The target is growth arrest and DNA damage-inducible protein GADD45 beta from Centruroides: MVLKNIEDTRKMNSFNSAHLLRELLVEARSEGRVACGVYHAAQIMEKCPSSIMLCILPQNHMDDAETHIHSVLIEAFCFDNNIRLLKVDSEEKLSEILNIPRNSSGRYRQLDYRCVLIKHPKELCSKTVESFIQYYKENYSDAYPQPILELPV

The starting design is a 76-residue minibinder: MNEEAEKEFEEILKKYLGDDPSYEEYREILKKTFNKYMKIINEYVTSPEDKEGYSKLVIMHLKIEAKKIREAIEKQ

Co-folded model of the target and the binder:
């Protein structure tokens, strides 16, 4: 009988979920599977929605009309195409975790972290990906309202 | 300006809802929704690339809605 252990496991998984997402993001970045920005997201969604493993939407700028519009549209698209959607607490924390250099030329255009897509791995799924998919299935697949994940600083 | 997006939207209406009178109310709802979103995009979105991206999102959303409406009516 594991009733007490089930509750403790949920609390531990809740604390571990932010670090699991960090590991997922770092791994995806190293494999070139991260696409940043509303424009890039729209292009990928139009051309190859099946390539999308996860769509990440920061929630801390929702009082801005532009942010609200793309969030509503992207959320609707993900729901209709069975794309995993993950709401996170901060665009700025997301950018810090991803920390993607714009290019090697030294010229910068600020990357857009208002929407971030994670593409499927080209090869076998890593244990990190498998763990995240299991976590998402257990905590987000039927949740309403969908929880907002607090990113680790 | 928005003429390319409007053309794509009209093609979606024609493809999924056609001119069948049973879909007329749904066509008008989708048209109103399209115009509302395009107005907001033109007023609040400043980057030309973002305007294009947002317009694609609107078109994709309305295509899905038109398809769902057709499927729901055909099952009835």
């Amino acid at each position: 009988m594991v009733l007490k252990n089930i509750e403790d496991t949920r609390k531990m998984n809740s604390f571990n979920s932010a670090h699991l997402l960090r590991e997922l993001l770092v791994e995806a970045r190293s494999e070139g599977r991260v696409a940043c920005g509303v424009y890039h997201a729209a292009q990928i969604m139009e051309k190859c929605p099946s390539s999308i493993m996860l769509c990440i939407l920061p929630q801390n700028h929702m009082d801005d009309a532009e942010t609200h519009i793309h969030s509503v549209l992207i959320e609707a698209f993900c729901f209709d195409n069975n794309i995993r959607l993950l709401k996170v607490d901060s665009e700025e924390k997301l950018s810090e975790i991803l920390n993607i250099p714009r290019n090697s030329s030294g010229r910068y255009r600020q990357l857009d972290y208002r929407c971030v897509l994670i593409k499927h791995p080209k090869e076998l799924c890593s244990k990190t990906v498998e763990s995240f998919i299991q976590y998402y299935k257990e905590n987000y697949s039927d949740a309403y309202p969908q929880p907002i994940l607090e990113l680790p600083v | 300006m928005n003429e390319e997006a409007e053309k794509e939207f009209e093609e979606i209406l024609k493809k999924y809802l056609g001119d069948d009178p049973s879909y007329e109310e749904y066509r008008e709802i989708l048209k109103k929704t399209f115009n509302k979103y395009m107005k907001i995009i033109n007023e609040y979105v400043t980057s030309p690339e973002d305007k294009e991206g947002y317009s694609k999102l609107v078109i994709m959303h309305l295509k899905i809605e038109a398809k769902k409406i057709r499927e729901a009516i055909e099952k009835q």

The site is mostly helical. Target residues V38, Y39, A42, M45, I69, L73, I74 and F77 form a largely hydrophobic surface, accompanied by H70, R114 and the acidic E46, E66 and D80. The binder lays helix 3 across it, with further contacts from helix 2 and the connecting loop. All structures and binding effects here are computed, not measured. Each variant is built on and compared with the baseline, the best design so far.

E52→I, in binder helix 3, is predicted to be tolerated, without a gain, so the baseline stays. Isoleucine rests against target Y39 as glutamate does, suggesting that this contact does not need a charge.

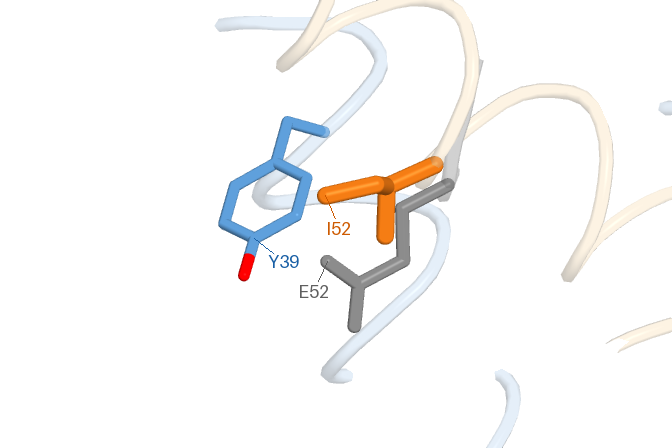
E52→I beside target Y39, with the old side chain gray, the new one orange and target residues blue. Throughout, dashed lines are the polar contacts of just the one model drawn; the text goes by what most predictions agree on, which may be fewer bonds.

With Y44→V + V58→T, predicted affinity is lower. In the baseline, binder Y44 touches target A65 and binder V58 meets target L73. The variant cannot be placed reliably. Threonine resembles valine in shape but brings a hydroxyl to a hydrophobic contact, a plausible cost that cannot be separated from losing the tyrosine.

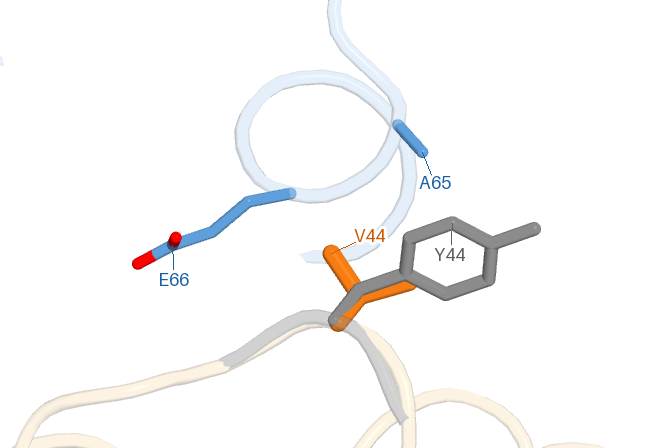
Y44→V near target A65 and E66.

Y44→D + E52→N leaves the modelled interaction about as strong as before and is not kept. Aspartate gives up the contact with target A65 and only grazes target E66, while asparagine stays against target Y39. The ring at binder position 44 appears dispensable here, which casts more suspicion on V58→T in the previous pair.

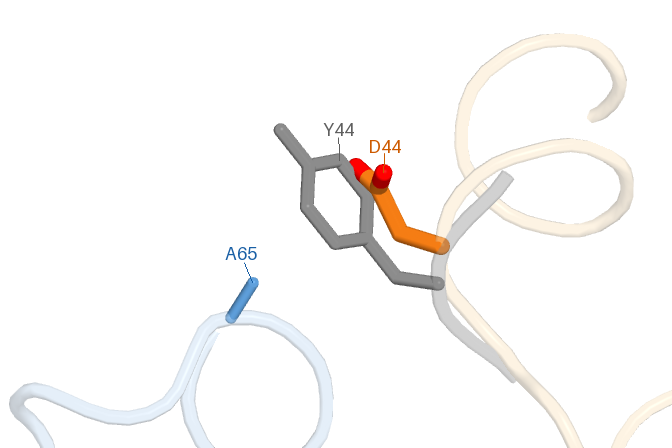
Y44→D near target A65.

The modelled interface deteriorates with I64→L + E65→D. Binder I64 originally lies against target D80, and binder E65 puts a like charge near that same residue. Aspartate retains the charge and leucine changes the branching, but without a dependable structure neither can be singled out.

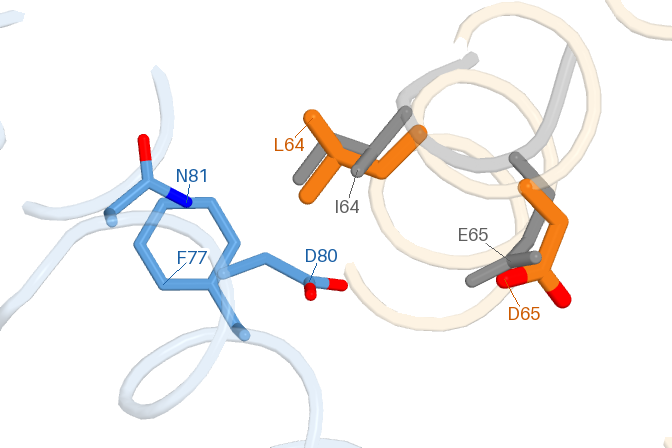
I64→L + E65→D with target F77, D80 and N81.

E52→G + Y54→R is predicted to be severely damaging. Binder Y54 normally nestles among target V38, E66, I69 and H70, hydrogen bonding to E66 and H70. The variant's binding geometry is uncertain, but a flexible, charged arginine is unlikely to reproduce that aromatic fit. Glycine may also destabilize the helix.

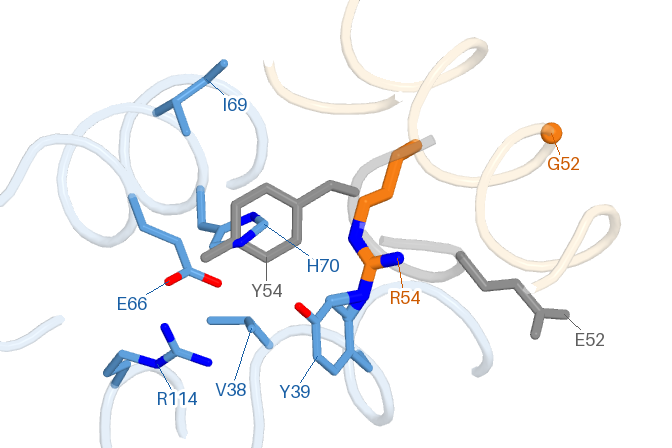
E52→G + Y54→R amid target V38, Y39, E66, I69, H70 and R114.

For L57→V, predicted affinity is much lower. The leucine reaches target A42, L73 and I74, and no trustworthy arrangement emerges without it. Valine is also hydrophobic, but it is shorter and less comfortable in a helix, so reach and shape probably matter here.

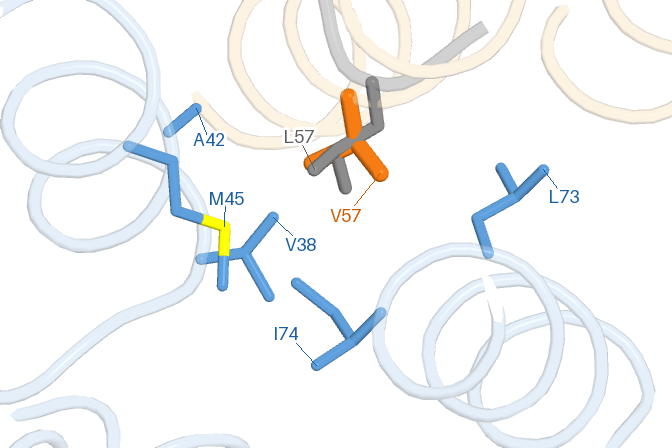
L57→V facing target A42, L73 and I74.

With H61→N, the modelled interface improves. Histidine simply leans on target L73, whereas asparagine hydrogen bonds to the target backbone at L73 and F77. Binder I64 also picks up a contact with target F77. A compact amide seems well suited to reaching main-chain groups among these hydrophobic side chains. This becomes the baseline.

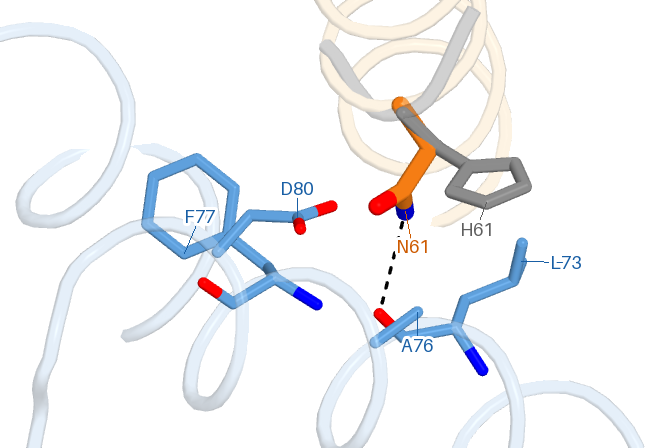
H61→N with target L73, A76, F77 and D80.

E49→W + V58→A makes the modelled interaction much weaker. In the current baseline, binder E49 touches target Y39 and forms a salt bridge with target R109, while binder V58 contacts target L73. The new contacts are unresolved, but tryptophan cannot form that bridge and alanine offers less packing surface. Either could contribute.

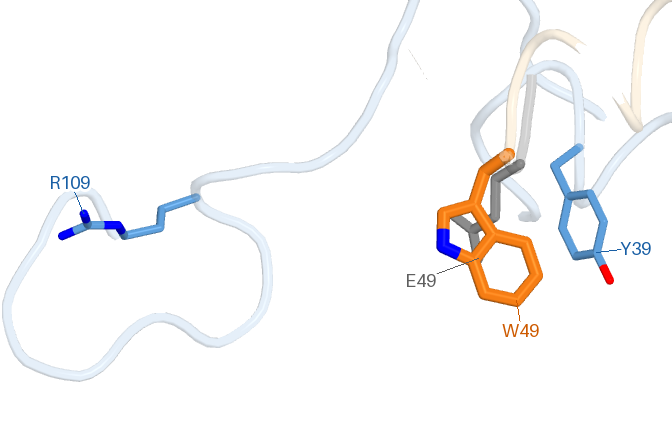
E49→W near target Y39 and R109.

M60→F is predicted to be highly damaging. The binder's methionine fits among target M45, E46 and F77. A rigid ring may not fit where a flexible chain does, although there is no reliable model of the variant to confirm a clash.

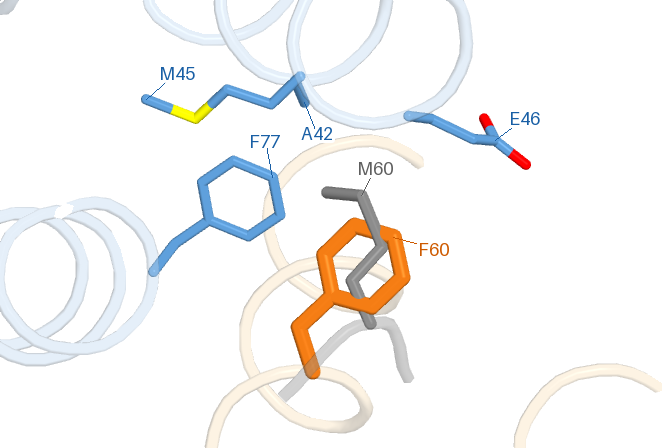
M60→F among target A42, M45, E46 and F77.

The modelled interface deteriorates sharply with G53→M. Glycine only brushes target Y39 and A42, while methionine presses against target V38 and Y39. Other contacts shift too: binder E49 leaves target Y39, and binder Y37 gains target V72. The long side chain may be crowding the interface despite adding contacts.

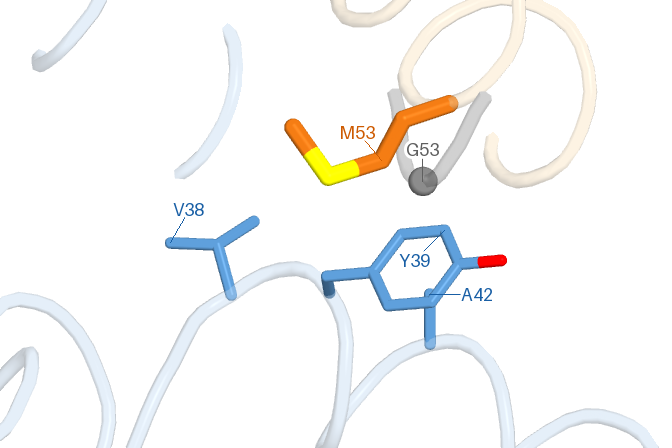
G53→M beside target V38, Y39 and A42.

I64→F leaves predicted affinity essentially unchanged and is not adopted. Isoleucine contacts target F77 and D80, while phenylalanine retains only D80, and the salt bridge from binder K68 to target D80 disappears. The contacts do not explain why these losses are tolerated.

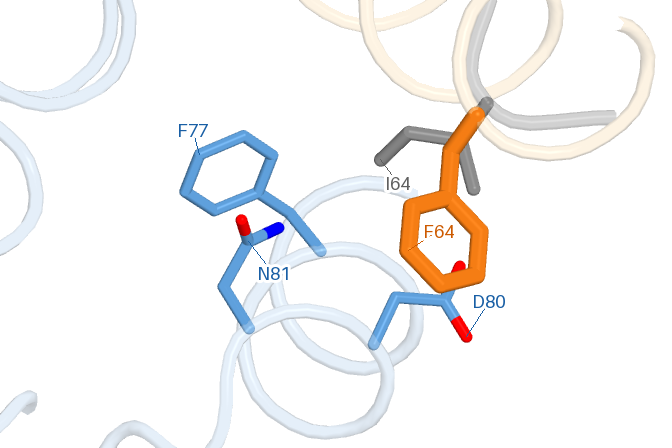
I64→F beside target F77, D80 and N81.

With V45→T, in the binder's loop, the modelled interaction gets far weaker. Valine sits against target E66, which threonine hardly reaches, and binder Y54 loses its hydrogen bond to target H70. This suggests that the loop residue helps position the nearby part of helix 3.

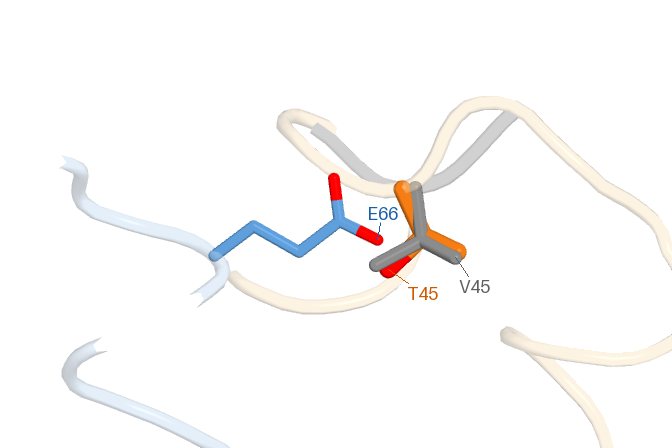
V45→T next to target E66.

V45→Y + E49→F + K56→H gives much lower predicted affinity. The original binder residues supply, respectively, packing against target E66, a salt bridge to target R109 and another to target E46. The variant has no well-defined placement, so added bulk and lost charge pairing both remain possible causes.

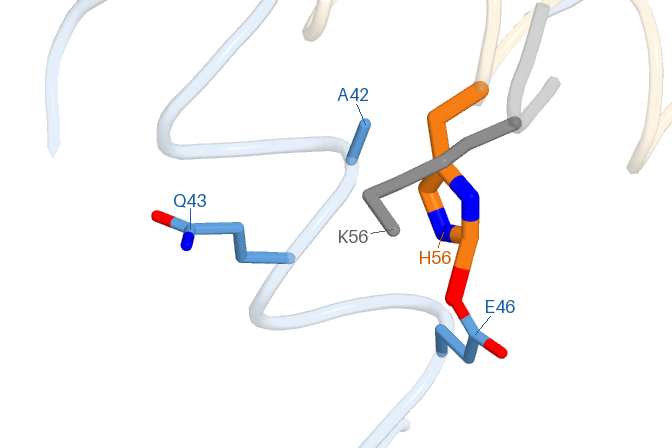
K56→H with target A42, Q43 and E46.

I29→Q + K39→S, both in binder helix 2, is predicted to be advantageous. Neither position touches the target consistently, before or after. Binder E65 no longer sits close to the like-charged target D80, which may ease repulsion, but direct contacts offer no explanation. Both replacements enter the baseline.

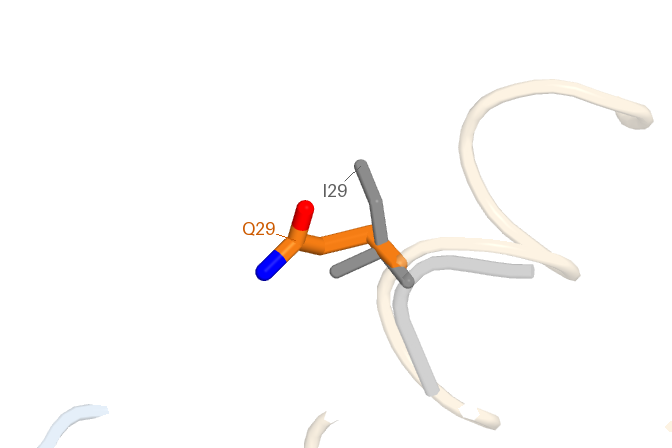
I29→Q, with no target residue close enough to be drawn.

Y37→L is predicted to be damaging. The tyrosine reaches from binder helix 2 to target L73, whereas leucine makes no lasting contact. Binder Y54 also loses its packing against target E66, so the effect may extend beyond the replaced side chain.

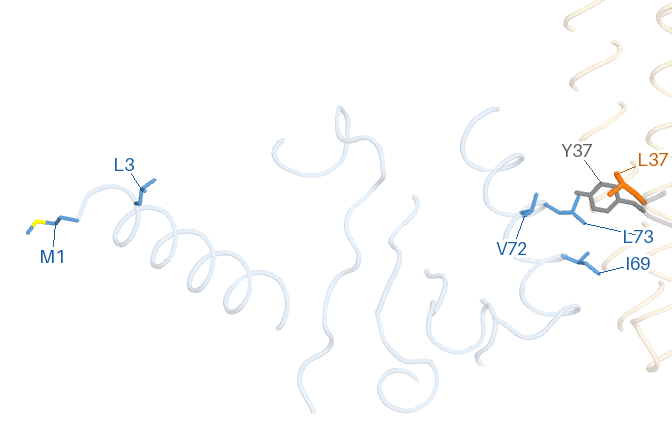
Y37→L with target residues including I69, V72 and L73.

With G53→A, predicted affinity is higher. Alanine turns glycine's glancing contact into packing against target V38 and Y39, and binder D50 is no longer near the like-charged target D112. Methionine reaches the same pair of residues, so size is the likely distinction: a methyl group seems to fill a gap too small for a long chain. Alanine also favors helices, and it is carried forward.

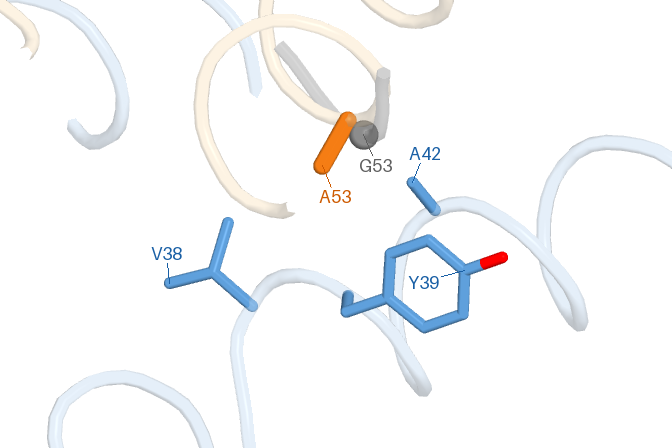
G53→A beside target V38, Y39 and A42.

The modelled interaction gets much weaker with E52→L + K56→F. Leucine preserves the contact with target Y39. Phenylalanine keeps lysine's contact with target A42 but loses both the packing and the salt bridge with target E46. Since isoleucine is tolerated at binder position 52, losing the lysine is the likelier cause, though it is not tested alone.

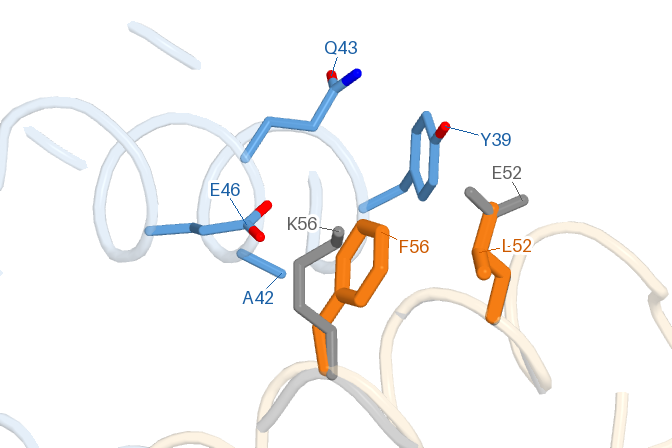
E52→L + K56→F with target Y39, A42, Q43 and E46.

With M1→S + Y37→Q + M60→L, the modelled interface improves, and all three replacements are kept. Binder position 1 has no stable target contact either way, and glutamine gives up the tyrosine's contact with target L73. Leucine meets target M45, E46 and F77 just as methionine does, and may fit where phenylalanine does not. The contacts do not reveal which replacement provides the gain.

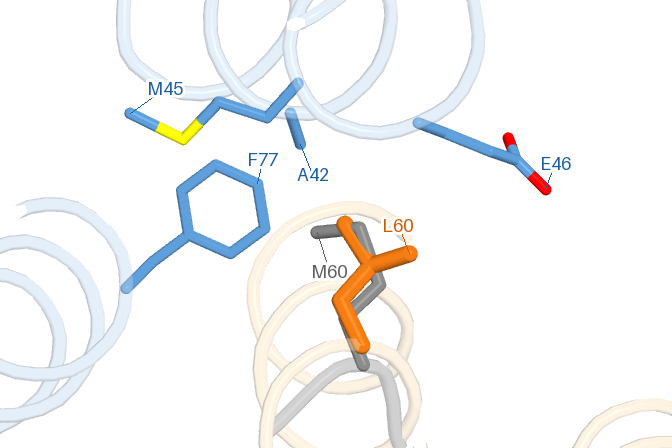
M60→L among target A42, M45, E46 and F77.

The best design overall carries M1→S + I29→Q + Y37→Q + K39→S + G53→A + M60→L + H61→N. Its interface is confidently modelled, and its predicted affinity is much higher than that of the starting design.

Its sequence is: SNEEAEKEFEEILKKYLGDDPSYEEYREQLKKTFNKQMSIINEYVTSPEDKEAYSKLVILNLKIEAKKIREAIEKQ

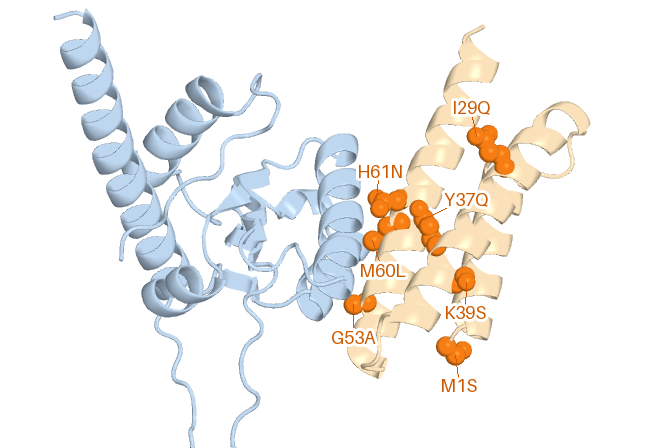
The final complex, with the target pale blue, the binder pale orange and side chains that differ from the start as orange spheres.

For this target, the predictions favor a helix with carefully sized hydrophobic side chains. On the binder, that means alanine at 53 against target V38 and Y39, leucine at 57 reaching target A42, L73 and I74, and leucine or methionine at 60 against target M45 and F77. Asparagine at 61 adds hydrogen bonds to the target backbone, and valine is preferred to threonine at loop position 45.

Combined replacements suggest also keeping binder Y54, V58, E49 and K56, the last paired with target E46. Binder positions 44, 52 and 64 appear more forgiving, while the cost of losing binder Y37 may depend on its substitute and the accompanying changes. The predictions argue against a long side chain at 53, a shortened one at 57, an aromatic ring at 60, and combinations that trade the charges at 49 or 56 for aromatic bulk.